# Side-chain preferences at a nanobody interface with a peptidyl-prolyl isomerase

The surface covered by the nanobody comprised a short stretch of strand and the loops around it, presenting a mixture of aromatic, charged and polar side chains. It belonged to a gammaproteobacterial peptidyl-prolyl cis-trans isomerase. All structures and effects on binding described here came from computational prediction, not measurement.

Target sequence: MIRFETSHGAFVVELFPKEAPITVENFQRYVDDGHFDGTIFHRIVPGFVIQGGGFTADFVNKRTRAPISNEAQNGLKNLRGTLSMARTSDINSATSQFFVNLADNAFLDHGPRDFGYAVFGRSPYGC

Starting nanobody, numbered sequentially along the chain: EVQLVESGGGVVQPGGSLRLSCVASRISIRGLMMAWYRQTPGNQRDWLATISEVGIRRYADSVKGRFTVSRDNAKNTVYLQMNSLRPEDTALYYCRDLDYNYWGQGTLVTVSS

Predicted complex (target, then binder):
Amino acid sequence: MIRFETSHGAFVVELFPKEAPITVENFQRYVDDGHFDGTIFHRIVPGFVIQGGGFTADFVNKRTRAPISNEAQNGLKNLRGTLSMARTSDINSATSQFFVNLADNAFLDHGPRDFGYAVFGRSPYGC
Amino acid sequence: EVQLVESGGGVVQPGGSLRLSCVASRISIRGLMMAWYRQTPGNQRDWLATISEVGIRRYADSVKGRFTVSRDNAKNTVYLQMNSLRPEDTALYYCRDLDYNYWGQGTLVTVSS
Repeated sequence: MIRFETSHGAFVVELFPKEAPITVENFQRYVDDGHFDGTIFHRIVPGFVIQGGGFTADFVNKRTRAPISNEAQNGLKNLRGTLSMARTSDINSATSQFFVNLADNAFLDHGPRDFGYAVFGRSPYGC
Repeated sequence: EVQLVESGGGVVQPGGSLRLSCVASRISIRGLMMAWYRQTPGNQRDWLATISEVGIRRYADSVKGRFTVSRDNAKNTVYLQMNSLRPEDTALYYCRDLDYNYWGQGTLVTVSS
């Protein structure tokens, strides 16, 4: 269990370091740096995802480290309550932004149509 | 290449209104978060308003109640309706795509008696 702060309060998540070692190390490093302090969930799509970790409440980008390799082939599914890395159309462009799945979003999983989005954690009850 | 082009700026008296447009080309705004910023000389660009791909709007406190952001995905256009304009609203106004980080060139708004 990892706890981190945002402008919306504390967020507690379970991470999957065995399945997403690169992604979890990257996320933990941002947490340890206090990167998420003052960030908002800037993108909200009801019934789909909420996305944050990149913008403050005044929509200023937070500075990020180099992008990481995409671990979407790890066998984890974008099920309701899981956390995945946001990215551009470049599959290896994720930095600090992440989203929470608000539904089972199978079309985000690794497959022949899309490389997919790397699941690296989940939000347990009470978050 | 991708372009965002703002228009509708001009000179207006205090208390007046203007409607800015931002037309995108070579990128569809459908599915993108779009935003408006403004810049005065010697300062950084200040965020004003954001509209999500599903129409959720957010505003900076300085413009809440006076400015309204909207989108027309069929016209590939984002709008900023500015009412009750004040001299301190004088600035260069930019639209921005928050997903791919494209910016327009800006359109000048001058509020002067």

In the starting model, binder M33 and E53 met the strand at target H42 and R43. Binder W47, T50, R58 and L98 surrounded target F59, whose backbone formed a hydrogen bond with binder Y37. Each design was made from the current lead, initially this nanobody, and compared with it. All replacements were in the binder.

## The central strand and target F59

The CDR2 replacement R58I was predicted to weaken binding greatly. The arginine had hydrogen-bonded to the backbone of target F41 and rested against F59. Isoleucine cannot make that bond, but the variant had no reliable pose in which to examine the loss.

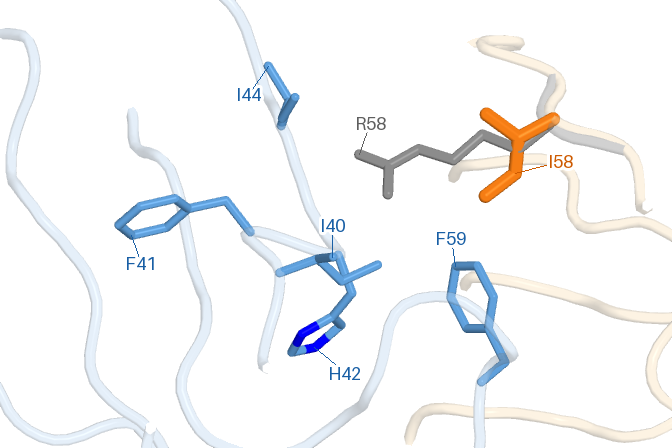
R58I, laid onto the earlier pose near target F41 and F59, with the old side chain gray, the new one orange and target residues blue. Throughout, dashed lines are the polar contacts of just the one model drawn; some don't hold up in repeat predictions, and the text doesn't count them.

Pairing E53Q with R58D, both in CDR2, gave a design far inferior by the score. It removed the salt bridge from E53 to target R43 along with the arginine's backbone bond. The binder could not be placed confidently, and neither replacement could be blamed alone.

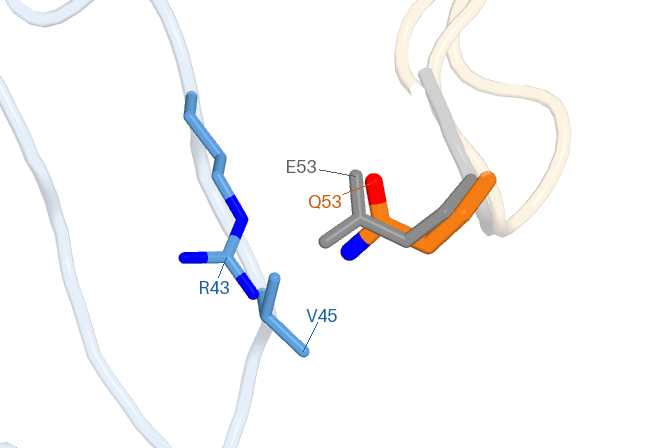
E53Q, laid onto the earlier pose beside target R43 and V45.

R58Y came out behind in the prediction. An aromatic ring could in principle suit target F59, but no dependable pose showed it compensating for the arginine's contacts in this background.

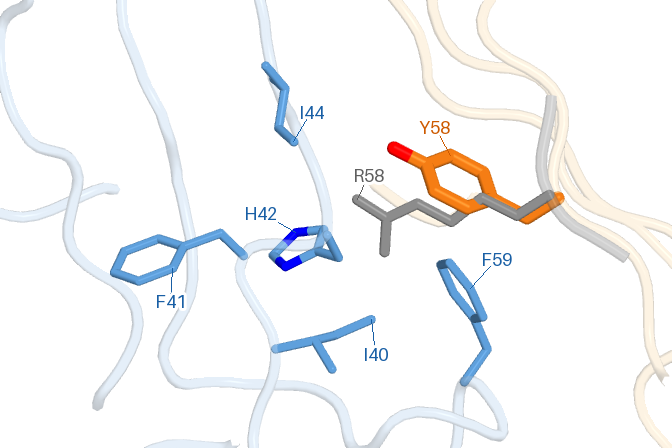
R58Y near target F41, H42 and F59.

In CDR1, M33W was predicted to be highly damaging. The flexible methionine had lain against target H42 and R43. A rigid indole may have been too bulky there, although the uncertain pose left this unconfirmed.

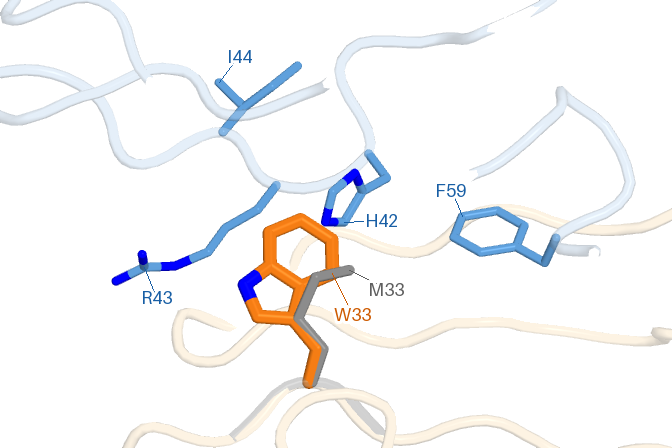
M33W, laid onto the earlier pose near target H42 and R43.

The CDR2 pair T50D and E53Y fell far behind in the prediction. It put a charge where threonine had touched target F59 and removed the acidic partner of R43. Either could have been costly, and no trustworthy pose emerged.

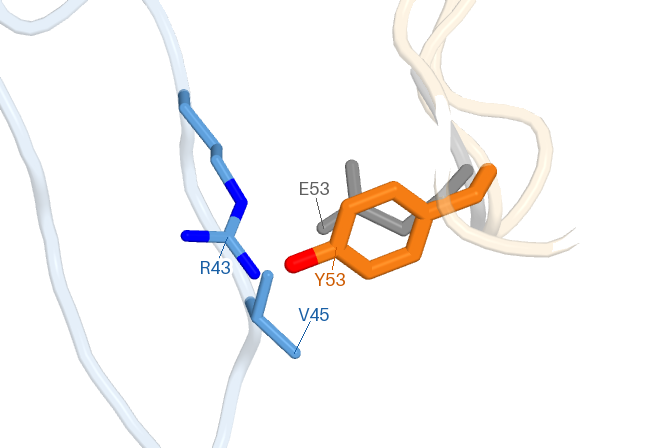
E53Y, laid onto the earlier pose beside target R43 and V45.

R58T was markedly inferior by the score. The model did not settle on a pose, but threonine was probably too short to reach target F41 and F59 as arginine had.

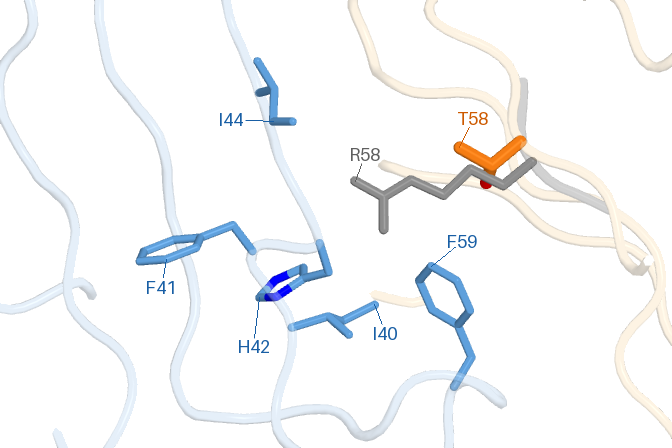
R58T near target F41 and F59.

## CDR3 and the flanks of the site

Combining E53D with the CDR3 replacement L98Y was predicted to weaken binding severely. Aspartate kept the charge facing target R43 but shortened its reach, while tyrosine enlarged the residue lying against F55 and F59. The pose was unreliable, and the two effects could not be separated.

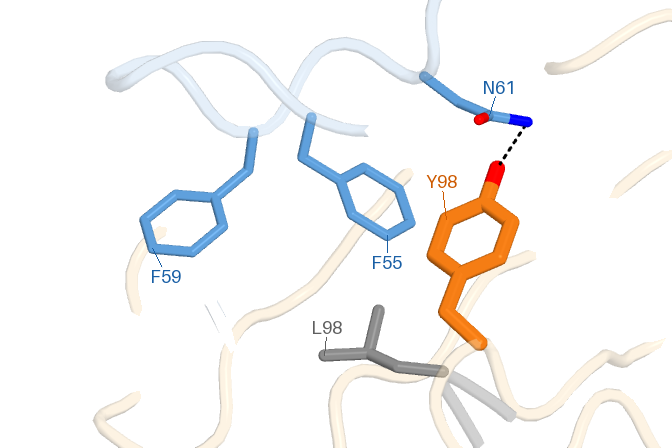
L98Y near target F55, F59 and N61.

L98I came out behind the current lead in the prediction. Isoleucine is as hydrophobic as leucine but branches nearer the backbone, suggesting that shape mattered against target F55 and F59. Its own contacts could not be established.

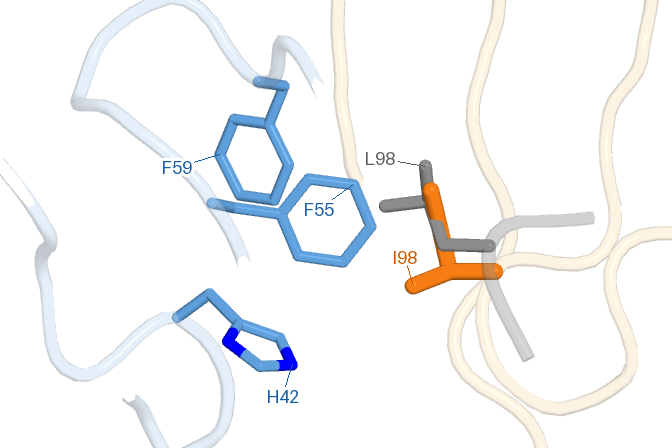
L98I near target H42, F55 and F59.

The CDR2 replacement V54N was predicted to be very damaging. Valine had only grazed target I44, V45 and P46, so lost contacts hardly explained the size of the effect. A polar amide may have suited this nonpolar patch poorly, but the pose was uncertain.

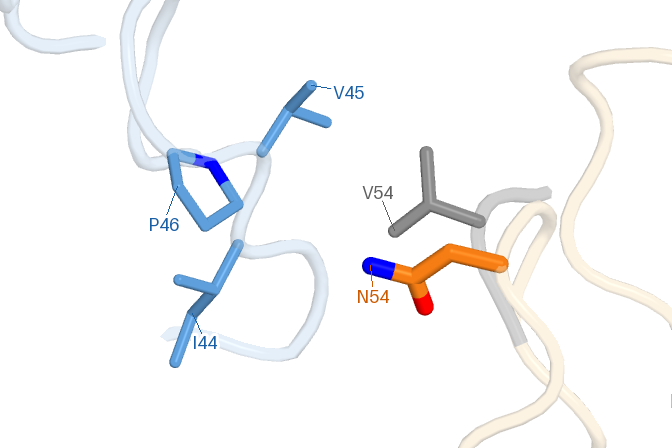
V54N beside target I44, V45 and P46.

With R58S, the design was again far inferior by the score. Serine offered little reach toward the backbone of target F41 and little surface for F59, and no credible pose was found.

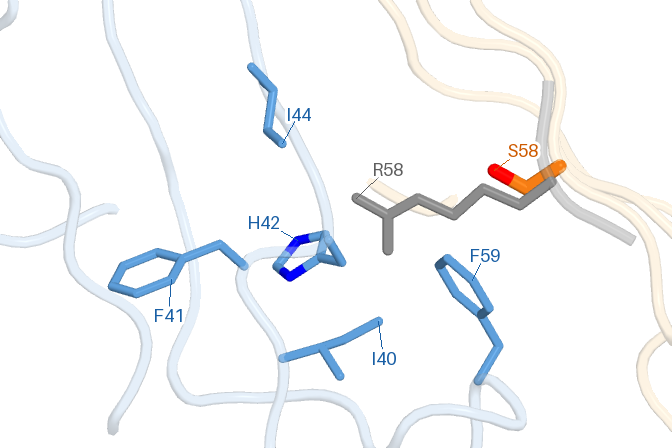
R58S near target F41 and F59.

Y100Q, in CDR3, was predicted to strengthen binding and became the current lead. Tyrosine had merely brushed target S89, whereas glutamine lay against T88 and hydrogen-bonded to both the backbone and side chain of S89. A flexible amide apparently suited this polar loop. Binder E53 also gained contact with target V45, and binder R96 with target F55.

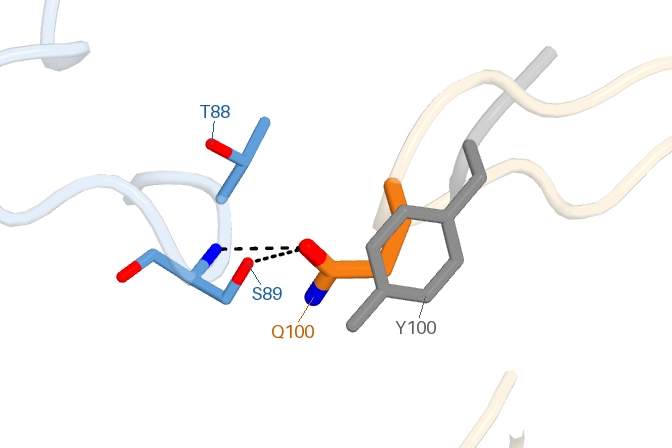
Y100Q beside target T88 and S89.

## CDR1 and CDR2 along the strand

M33I came out far behind the new lead in the prediction, which therefore remained unchanged. No firm pose showed what became of the contacts with target H42 and R43. Together with M33W, this suggested a need for a slender, flexible chain rather than hydrophobicity alone.

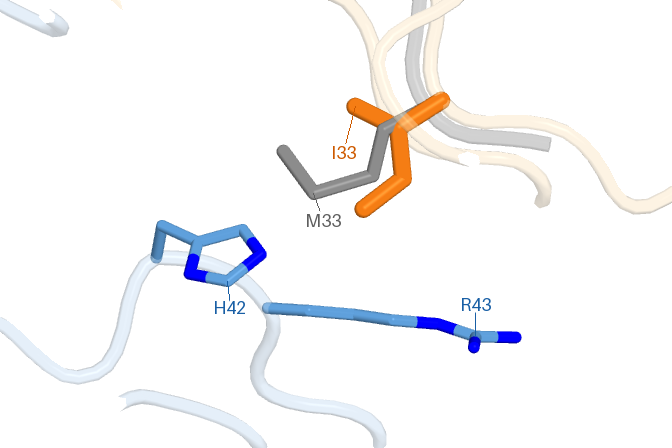
M33I near target H42 and R43.

V54I was predicted to be advantageous and was carried forward alongside Q100. Where valine had made only glancing contact, isoleucine rested against target P46. The extra carbon plausibly closed a small nonpolar gap, consistent with the poor showing of asparagine.

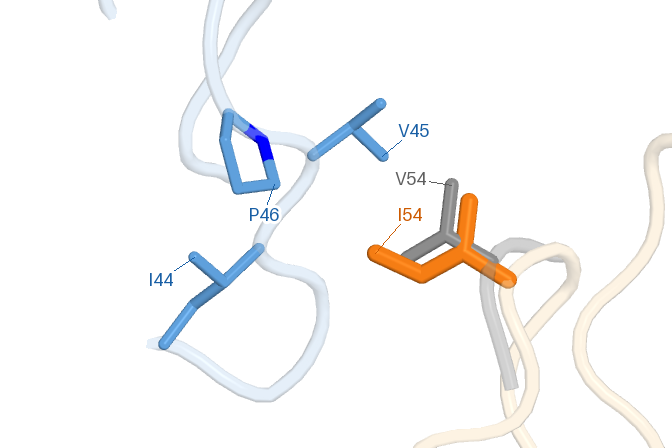
V54I beside target I44, V45 and P46.

The CDR1 replacement G31W, together with R58Y, was superior by the score, and both entered the current lead. Glycine had made no consistent contact, and tryptophan only skimmed target R43. Tyrosine kept the contact with F59 but gave up the arginine's bond to F41 and its more recent contact with H42.

These contacts did not explain the gain. R58Y alone had been inferior, but in a background without Q100 and I54, so the credit could not be assigned to W31. The result did indicate that the bond to F41 was dispensable in this setting.

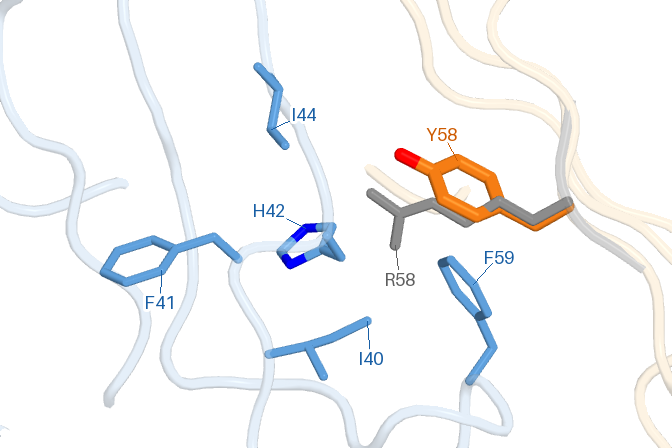
R58Y near target F41, H42 and F59.

## CDR3 and the polar loop residues

The reversion Q100Y was predicted to weaken binding sharply. Tyrosine lay against target T88 and S89 but lacked glutamine's hydrogen bonds. Contacts from binder E53 to target V45 and from binder I54 to target P46 also disappeared, suggesting that Q100 helped to position the whole nanobody.

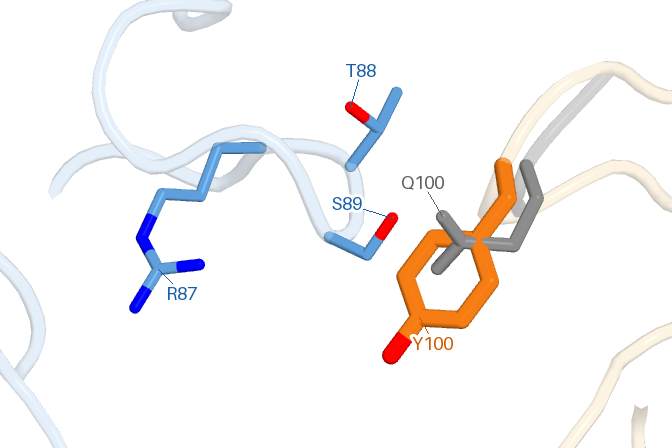
Q100Y beside target R87, T88 and S89.

R96D, also in CDR3, was far inferior by the score. Arginine had lain against target F55 and hydrogen-bonded to N61. Aspartate shortened the side chain and reversed its charge, and the resulting pose was too uncertain to interpret.

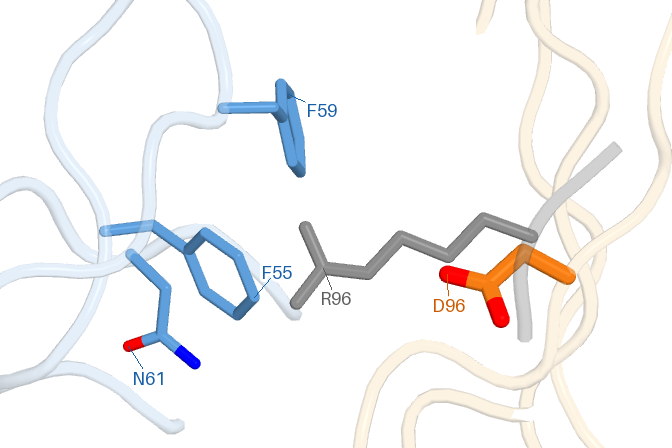
R96D near target F55, F59 and N61.

R96E likewise came out far behind in the prediction. Glutamate held no stable contact with the target, and binder Q100 lost its hydrogen bond to the side chain of target S89. Both acids may have lacked arginine's reach and hydrogen-bond donors, while nearby target D58 could have disfavored a negative charge.

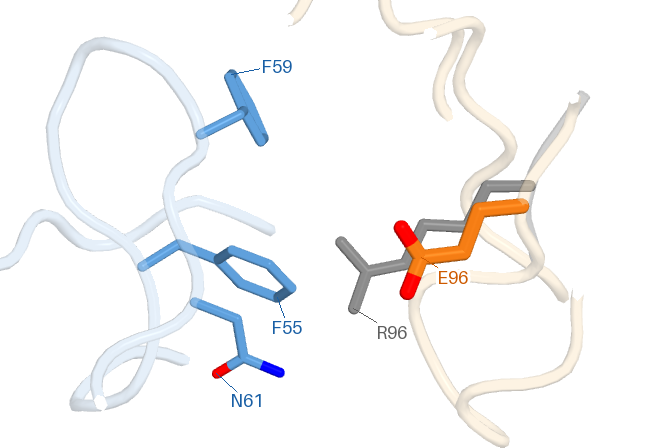
R96E near target F55, F59 and N61.

## The charge at target R43

E53L was predicted to be damaging and was not retained. Leucine kept the contact with target V45 but lost both the packing and the salt bridge with R43, and binder M33 lost touch with target H42. Binder D99 formed a salt bridge with R43 instead, apparently without making up the difference.

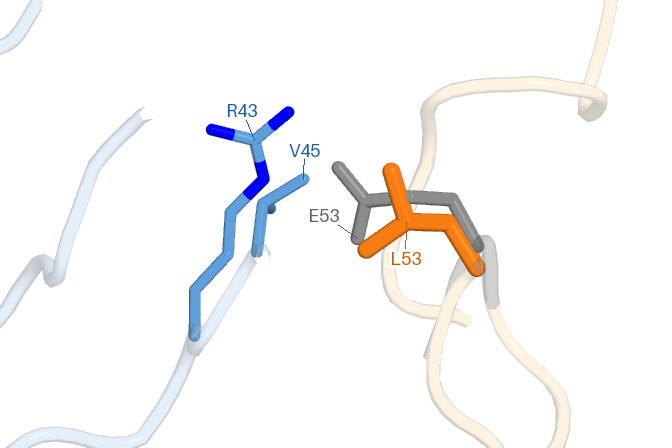
E53L beside target R43 and V45.

## What the target asked of a binder

The best design overall carried G31W, V54I, R58Y and Y100Q. It was far superior to the start by the score, although its predicted interface was only moderately confident.

Final nanobody: EVQLVESGGGVVQPGGSLRLSCVASRISIRWLMMAWYRQTPGNQRDWLATISEIGIRYYADSVKGRFTVSRDNAKNTVYLQMNSLRPEDTALYYCRDLDQNYWGQGTLVTVSS

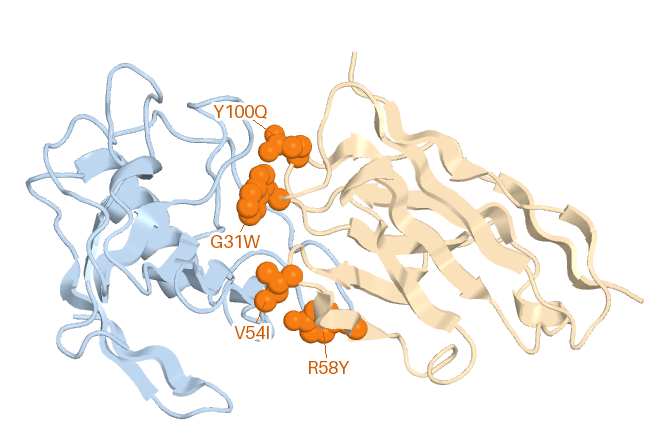
The final complex, with the target pale blue, the binder pale orange and side chains differing from the start as orange spheres.

The predictions favored a largely hydrophobic enclosure for target F55 and F59, with leucine at binder position 98. Binder Y37, W47 and T50 also contributed contacts there, although none was varied alone. Along the strand, the predictions preferred flexible M33 against target H42 and R43, and acidic E53 opposite R43. At the edges, they favored nonpolar I54 against target V45 and P46, long, basic R96 reaching F55 and N61, and the amide of Q100 bonding to S89. Position 58 accommodated arginine or, with W31 in the later background, tyrosine.

The predictions argued against isoleucine or short polar residues at binder position 58, bulky or β-branched residues at 33, and acids at 96. They also disfavored leucine at 53, asparagine at 54, isoleucine at 98 and tyrosine at 100.